# A minibinder against the cobalamin-binding domain of methylmalonyl-CoA mutase

The starting design was a helical minibinder of 69 residues that laid its fourth helix across the cobalamin-binding domain of a Flavobacteriaceae methylmalonyl-CoA mutase. All structures and binding effects described here were computed, and none was measured.

Target sequence: MYNKEIKDDASLKKAQELADIFAEQEGRRPRIMIAEMGKASHDHGTKILATGFADVGFDVDIGSLFQTAKEVAKQAIENDVHVLGISVQIIDYKTLVPQIIEELKKYGCDYIMVIVCGVIPKQDYPFLLNVGTTCIFDPDTKISDTAIEILEILIE

Starting binder: GSLEVLAQLFIRPRVTSRFVAELTDAQQRAIAAEARKYAPIWKRMSREGRRRVKRKLRRLVLTAYYENQ

Backbone model:
């Protein structure tokens, strides 16, 4: 599903370098929570995402199964994450993603960067971006490239 | 032009720069106008504030790009 290419050691090294710069500036590792919603068990893709961000140098939290939008936002806030990755497959992301973002705003925590991970029809990209999603990460995108994008926003 | 300067200052990832090239002139000018509001205060902004501006500008670029598709 999600790939980390060995030929792209340069992309991974760049991402790791940015993660180290961020950690020096921030005083801690970049931290991502991966919320996998609407599932009875975590799938292979969630493990690949978690491993890929960990290899870059993120601290990684994985959300509990069957969380509501409110519970996802609460966990992200309580763990003081920099990034909340919403893993979507067969869920109603056009309802759930805005609800999570509104929960973050409600608590003054919209500084938490929200990304969406999964196969999303391109026609839905403007909607997701407009409600506050920063990145939409599909399975063909390397995790290291997504991490570079995230970290370049967070650094400075 | 103005988008080259703005890409250097505020929209730096390689991925974002290629999306900017695909925008209409009117879209580029509108996003550049928005970005110019922050140039005078950029160094005084908090780290959090700069992150928010970068996210906002990125969302404007990508929204415009995908609306053109």
């Amino acid at each position: 599903m999600y790939n980390k290419e060995i030929k792209d050691d340069a992309s991974l090294k760049k991402a790791q370098e940015l993660a180290d710069i961020f950690a020096e500036q921030e005083g801690r590792r970049p931290r991502i929570m991966i919320a996998e919603m609407g599932k009875a068990s975590h799938d292979h893709g969630t493990k690949i995402l978690a491993t890929g961000f960990a290899d870059v140098g993120f601290d990684v939290d994985i959300g509990s199964l069957f969380q509501t939008a409110k519970e996802v936002a609460k966990q992200a806030i309580e763990n003081d994450v920099h990034v909340l990755g919403i893993s979507v497959q067969i869920i109603d992301y056009k309802t759930l993603v805005p609800q999570i973002i509104e929960e973050l705003k409600k608590y003054g925590c919209d500084y938490i960067m929200v990304i969406v991970c999964g196969v999303i029809p391109k026609q839905d990209y403007p909607f997701l971006l407009n409600v506050g999603t920063t990145c939409i990460f599909d399975p063909d995108t390397k995790i290291s490239d997504t991490a570079i994008e995230i970290l370049e926003i967070l650094i400075e | 032009g103005s988008l080259e300067v703005l890409a250097q200052l505020f929209i730096r990832p390689r991925v974002t720069s290629r999306f900017v090239a695909e925008l209409t002139d009117a879209q580029q000018r509108a996003i550049a106008a928005e970005a110019r509001k922050y140039a005078p205060i950029w160094k005084r902004m908090s780290r959090e504030g700069r992150r928010r501006v970068k996210r906002k500008l990125r969302r404007l670029v990508l929204t415009a790009y995908y609306e053109n598709q």

At one end of helix 4, binder R47 and R51 formed salt bridges with target E26, and binder R52 with target D110. In the middle, binder R55 lay on a largely nonpolar patch, while at the far end binder Y66 rested against target K122, Y125 and P126. From helix 2, binder P13 and V15 touched target E152 and E149, respectively.

Each variant was made from the best design up to that point, called the parent.

## 1. R14S

Binder R14, in helix 2, had no lasting contact with the target. The R14S variant was predicted to bind more strongly and became the parent. S14 formed a hydrogen bond to target E152, while binder R55 lost one to the backbone of target Y111. The short hydroxyl side chain may have met the carboxylate more readily than a flexible arginine.

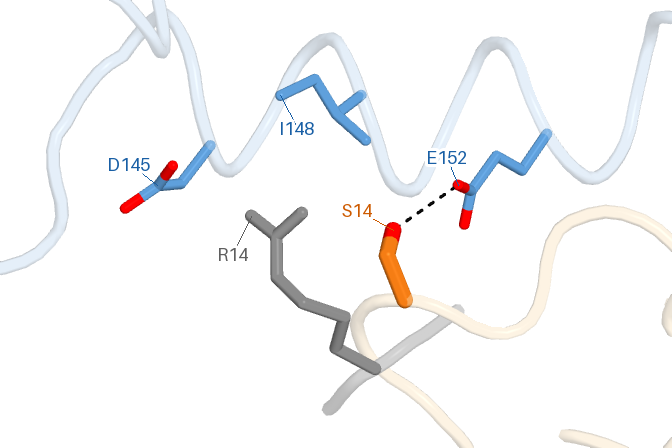
R14S beside target D145, I148 and E152, with the old side chain in gray, the new in orange and target residues in blue. Throughout, dashed lines are the polar contacts of just the one model drawn; the discussion ignores those that don't recur across predictions.

## 2. S14R+K54L

Binder S14 bonded to target E152, and binder K54 lay against target I153 while donating hydrogen bonds to the backbone of E152 and I155. The predicted outcome was a large loss, with no reliable placement of the binder. Since the starting design had accommodated R14, the likelier cause was K54L, whose side chain cannot bond to carbonyls.

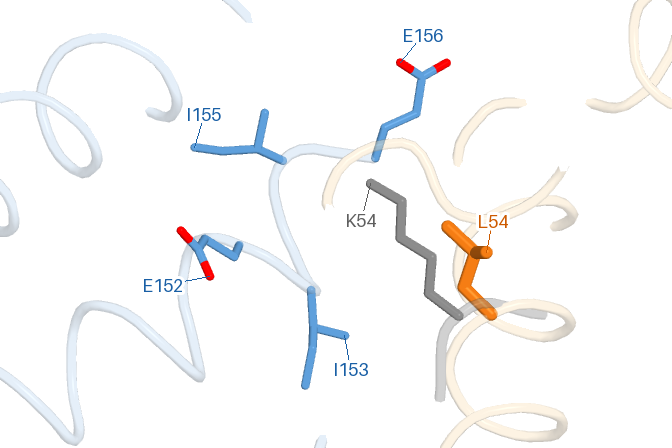
K54L with target E152, I153, I155 and E156.

## 3. V15F+R55E

Binder V15 touched target E149; binder R55 bonded to the backbone of target D110 and lay across Y111, M113, T134 and I153. With V15F+R55E, the modelled hold loosened, and the bound arrangement was uncertain. A carboxylate probably suited this nonpolar patch poorly, although the bulk of F15 could also have contributed.

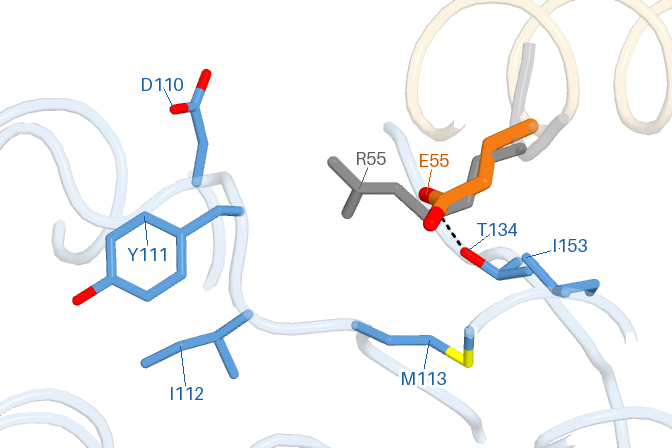
R55E with target D110, Y111, M113, T134 and I153.

## 4. R55F

Binder R55, with its bond to target D110 and its contacts across the patch, was replaced alone. The R55F variant was predicted to bind far more strongly and was carried forward. The ring contacted target Y111, M113, T134 and I153 and also reached L154, while binder R52 gained contacts with target G108 and D110.

Phenylalanine probably covered this surface without the cost of stripping water from a charge. That benefit apparently outweighed the loss of several polar contacts, including binder R47's with target E156 and binder R51's with the backbone of target L154.

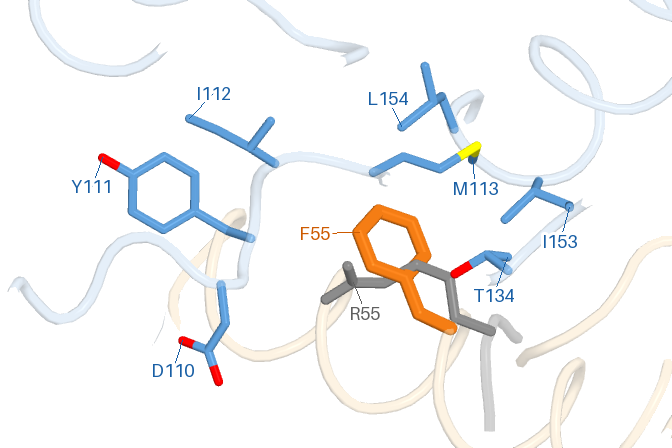
R55F among target Y111, M113, T134, I153 and L154.

## 5. S17E+T24S

Neither binder S17, in helix 2, nor T24, in a loop, steadily touched the target. The computed outcome of S17E+T24S was essentially no change, and the parent was kept. Both new side chains also stayed out of the interface.

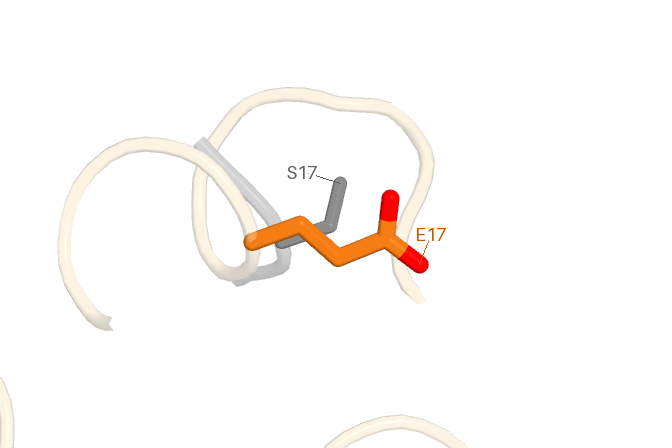
S17E, with no target residue near enough to draw.

## 6. Q8L+R58I

Binder Q8, in helix 1, had no regular partner, whereas binder R58 touched target T134 and I153 and formed a salt bridge with E149. With Q8L+R58I, the predicted hold tightened, and both substitutions were retained. I58 kept the packing without the salt bridge, and L8 made no steady contact. A compact nonpolar residue may have suited the edge of the patch, but neither substitution was tested alone.

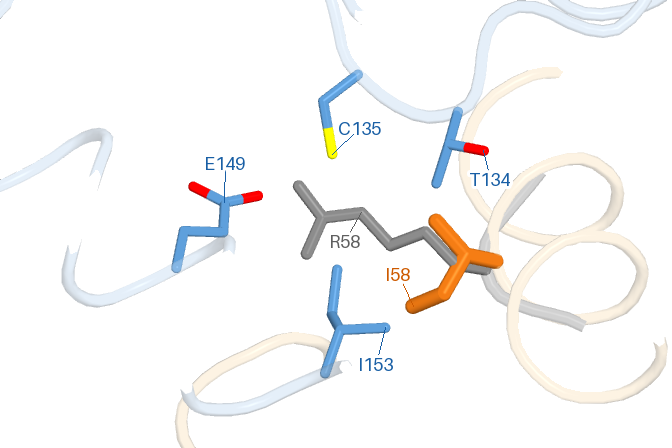
R58I with target T134, C135, E149 and I153.

## 7. F55Y

Binder F55 covered the patch around target M113. The F55Y variant was predicted to bind about as strongly as the parent and was not adopted. Tyrosine preserved the ring contacts and added a hydrogen bond to the backbone of target Y111, which perhaps only repaid the cost of desolvating the hydroxyl.

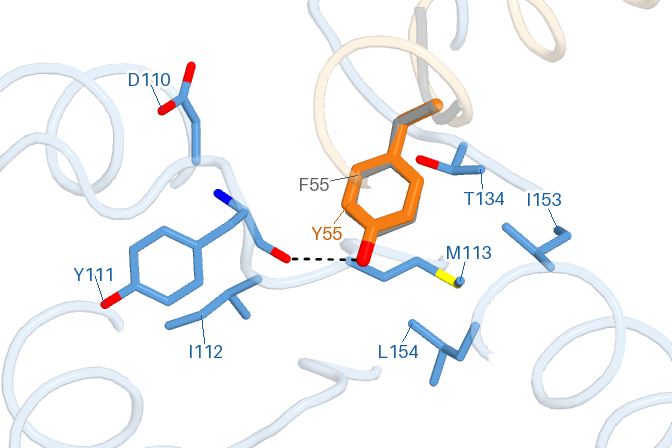
F55Y among target Y111, M113, T134, I153 and L154.

## 8. W42F+T63I

Binder W42, in helix 3, lay outside the interface, and binder T63 only grazed target P126, L129 and N130. The pair left predicted engagement much as it was. I63 settled against target L129 and N130, but binder I58 lost its contacts with target T134 and I153, possibly an even trade. F42 found no partner.

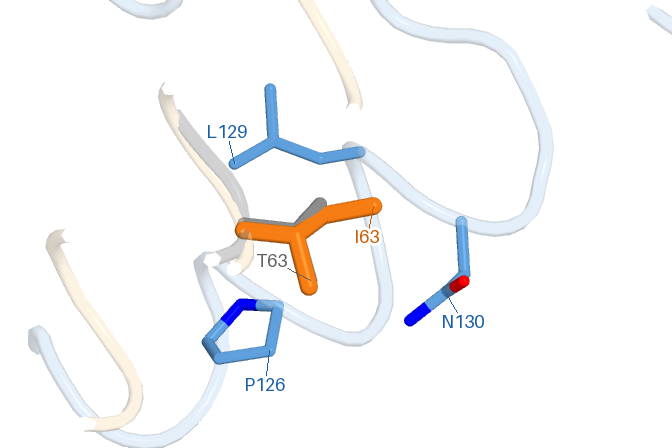
T63I beside target P126, L129 and N130.

## 9. S14R+I58L

Binder S14 bonded to target E152, and binder I58 rested on target T134 and I153. With S14R+I58L, the modelled hold was about unchanged. L58 kept only target I153, while binder R14 lay against target E152, close to the like charge of target K14. The serine hydrogen bond thus seemed dispensable in this setting.

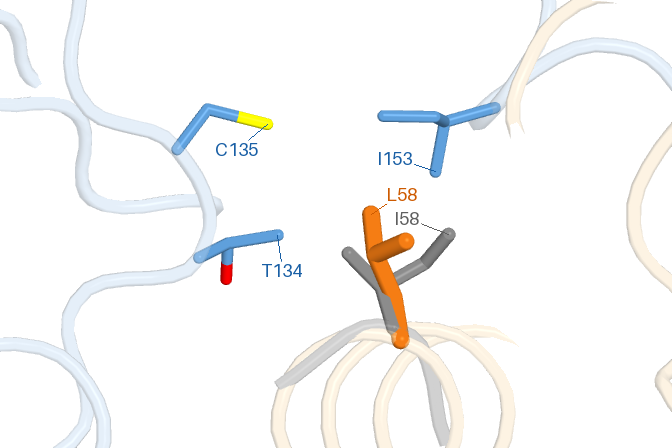
I58L with target T134, C135 and I153.

## 10. A21P+T24S

Binder A21, in helix 2, and loop residue T24 had no stable target contacts. The variant was expected to bind about as strongly as the parent. Neither new residue engaged the target, and a salt bridge between binder R18 and target E149 appeared without evident benefit.

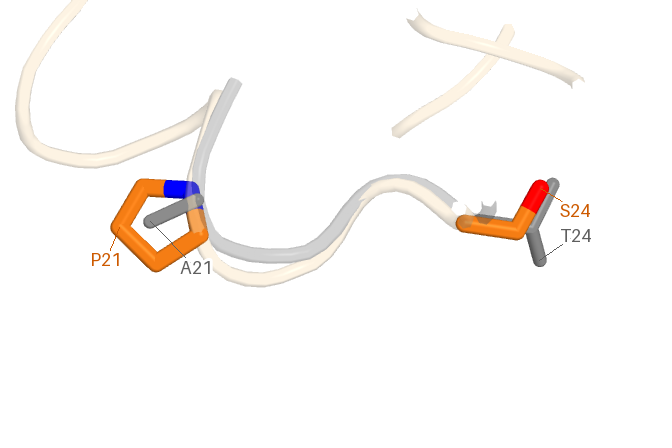
A21P+T24S, with no target residue close enough to show.

## 11. R12K

Binder loop residue R12 leaned on target E152. The predicted outcome of R12K was no appreciable change. Lysine kept both the contact and the positive charge, which probably made it an adequate replacement.

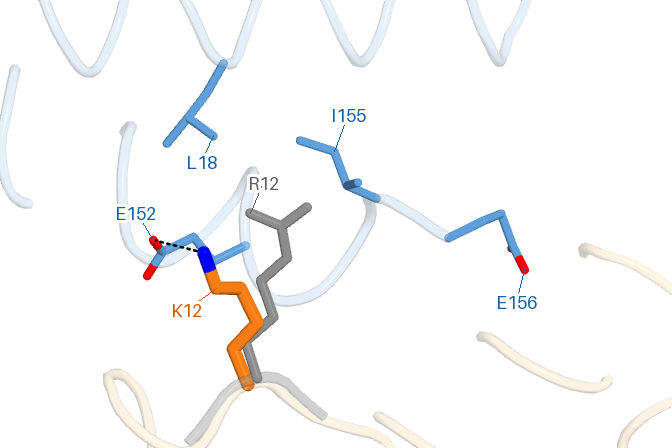
R12K near target L18, E152, I155 and E156.

## 12. V15H+R59W

Binder V15 touched target E152 and I153, and binder R59 stretched along target L129, G132, T133 and T134. With V15H+R59W, the predicted hold loosened greatly. H15 merely brushed target E149, while W59 bonded to the backbone of target L129 and touched N130. Binder S14, K54 and F55 also lost contacts, suggesting a wider disturbance that could not be assigned to either substitution.

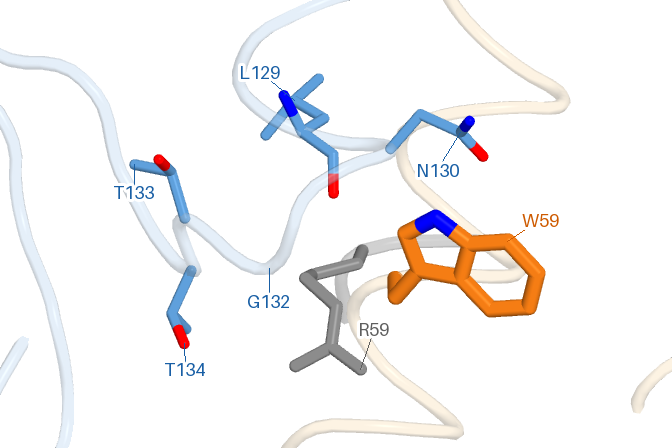
R59W with target L129, N130, G132, T133 and T134.

## 13. R59M+E67A

Binder R59 followed the target loop from G132 to T134, and binder E67 touched target P126. The variant was predicted to bind more weakly than the parent. M59 reached only target L129, A67 made no steady contact, and binder F55 and Y66 shifted their packing. Reduced coverage of the loop, of target P126, or of both may explain the loss.

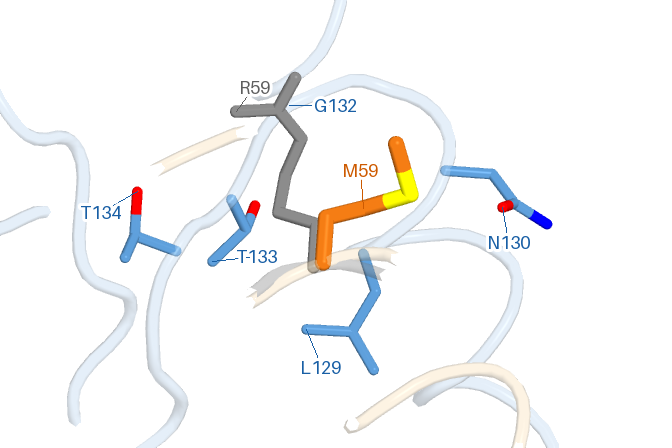
R59M with target L129, N130, G132, T133 and T134.

## 14. R12Q+F55G

Binder R12 touched target E152, and binder F55 occupied the nonpolar patch. The computed outcome of R12Q+F55G was a loss. Q12 preserved its contact, but G55 retained only a faint touch on target T134. Removal of the ring was the likely cause, and a new hydrogen bond from binder R59 to target T134 apparently did not compensate.

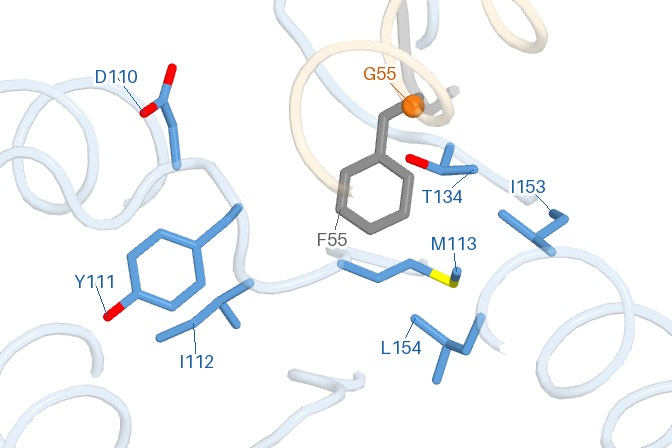
F55G among target Y111, M113, T134, I153 and L154.

## 15. F55V

Binder F55 spanned target Y111, M113, T134, I153 and L154. With F55V, the modelled hold loosened sharply. Valine scarcely reached target M113 and T134, and binder I58 also lost contact with the latter. Nonpolar character alone seemed insufficient without the reach and broad face of a ring.

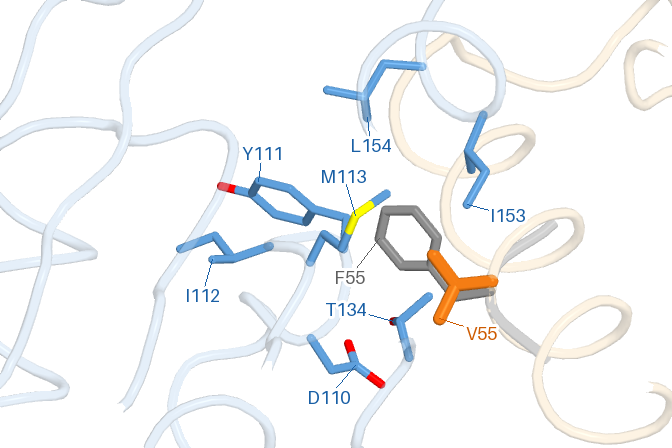
F55V among target Y111, M113, T134, I153 and L154.

## 16. M45L

Binder M45 sat in the loop before helix 4 without a regular target partner. The M45L variant was predicted to bind about as well as the parent. Leucine likewise stayed clear of the target, probably explaining the lack of effect.

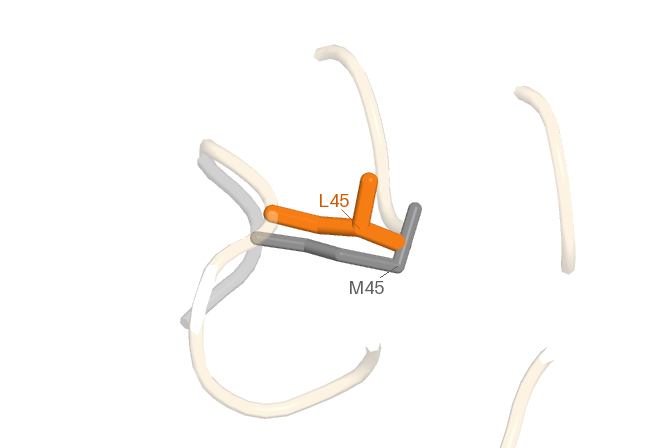
M45L, with no target residue within drawing distance.

## 17. T63I

Binder T63, which skimmed target P126, L129 and N130, was here replaced alone. Predicted engagement showed no real change. I63 again met target L129 and N130, this time at no cost to binder I58, suggesting that extra packing at this site was simply worth little.

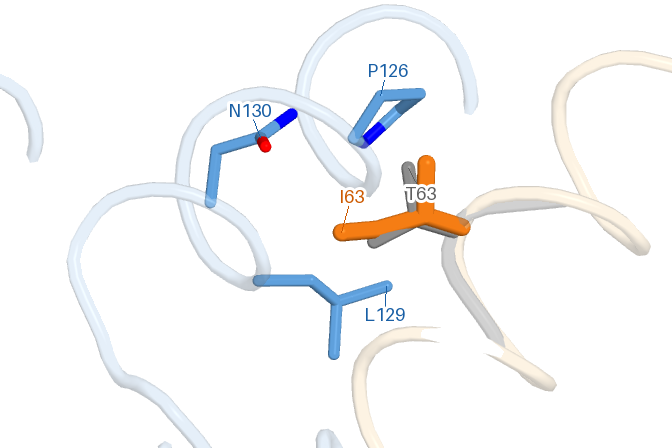
T63I with target P126, L129 and N130.

## 18. F10N+L62K

Binder loop residue F10 had no persistent contact, and binder L62 touched target L129. With F10N+L62K, the predicted hold tightened, and the variant became the parent. K62 kept target L129 while adding a hydrogen bond to the backbone of T134 and a salt bridge with E149. Binder N10 bonded to the backbone of target I155 and touched E156, and binder R12 gained bonds to the backbone of target E152, I155 and E156.

Lysine plausibly suited its site because its hydrocarbon stem could pack like leucine while its charged tip reached polar partners. The contributions of the two substitutions were not separated.

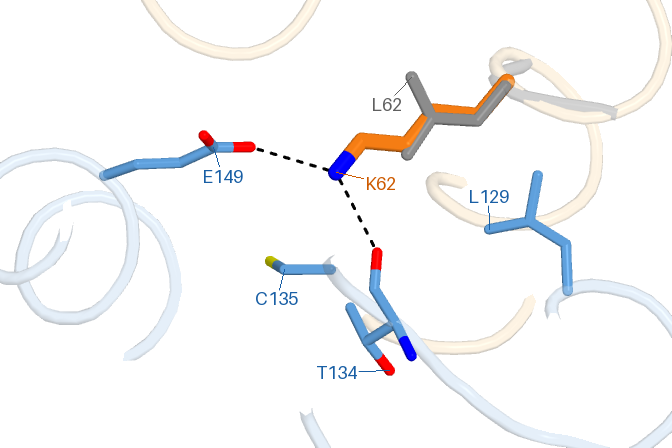
L62K with target L129, T134, C135 and E149.

## 19. N10G+K62R

Binder N10 engaged target I155 and E156, and binder K62 linked target L129, T134 and E149. The variant was predicted to bind about as strongly as the parent, which was kept. R62 reproduced the lysine's contacts, whereas G10 lost those of asparagine. This hinted that a long cation at position 62 mattered more than the asparagine's contacts.

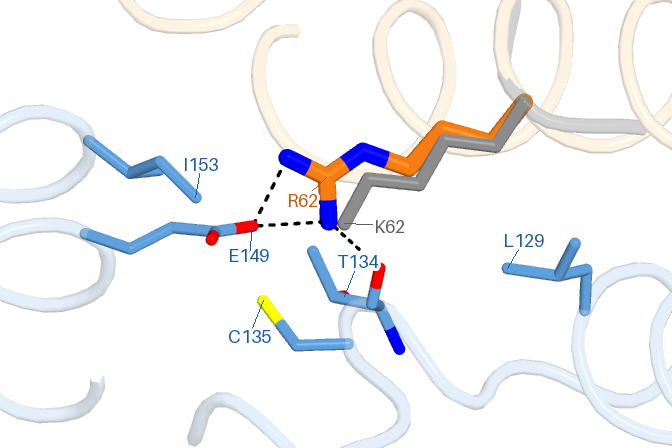
K62R with target L129, T134, C135, E149 and I153.

## The best design and what the target favored

The best design was variant 18, carrying Q8L+F10N+R14S+R55F+R58I+L62K. It was predicted to bind far more strongly than the starting design, and its interface was modelled with confidence.

Final binder: GSLEVLALLNIRPSVTSRFVAELTDAQQRAIAAEARKYAPIWKRMSREGRRRVKFKLIRLVKTAYYENQ

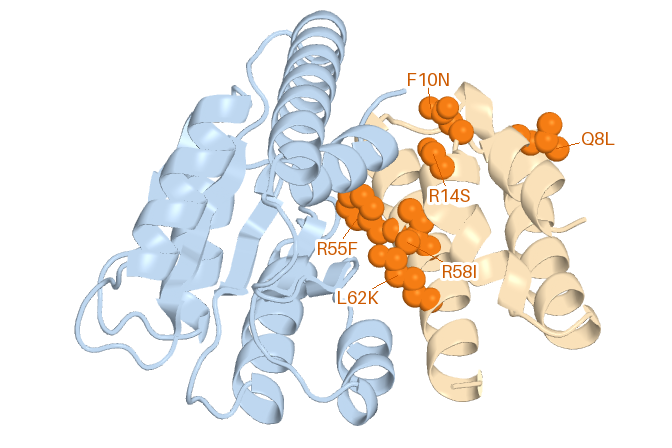
The final complex, with the target in pale blue, the binder in pale orange and side chains that differ from the start as orange spheres.

Above all, the predictions favored an aromatic ring, phenylalanine or tyrosine, at binder position 55, over target Y111, M113, T134, I153 and L154. Paired substitutions supported isoleucine or leucine at binder position 58, arginine at 59 along the target loop, and lysine or arginine at 62 to reach target E149.

Around this center, the favored binder kept R47, R50, R51 and R52 opposite acidic target residues, K54 and R12 on the backbone near the target's C terminus, and Y66 and E67 against target P126. Serine at binder position 14 helped in the starting context, while extra packing at 63 and most substitutions outside the interface made little difference.

The predictions argued against a small side chain at binder position 55 and, less directly, an acidic one there or leucine at 54. Variants that enlarged binder V15 or replaced R59 and E67 also fared worse, although none of those substitutions was examined alone.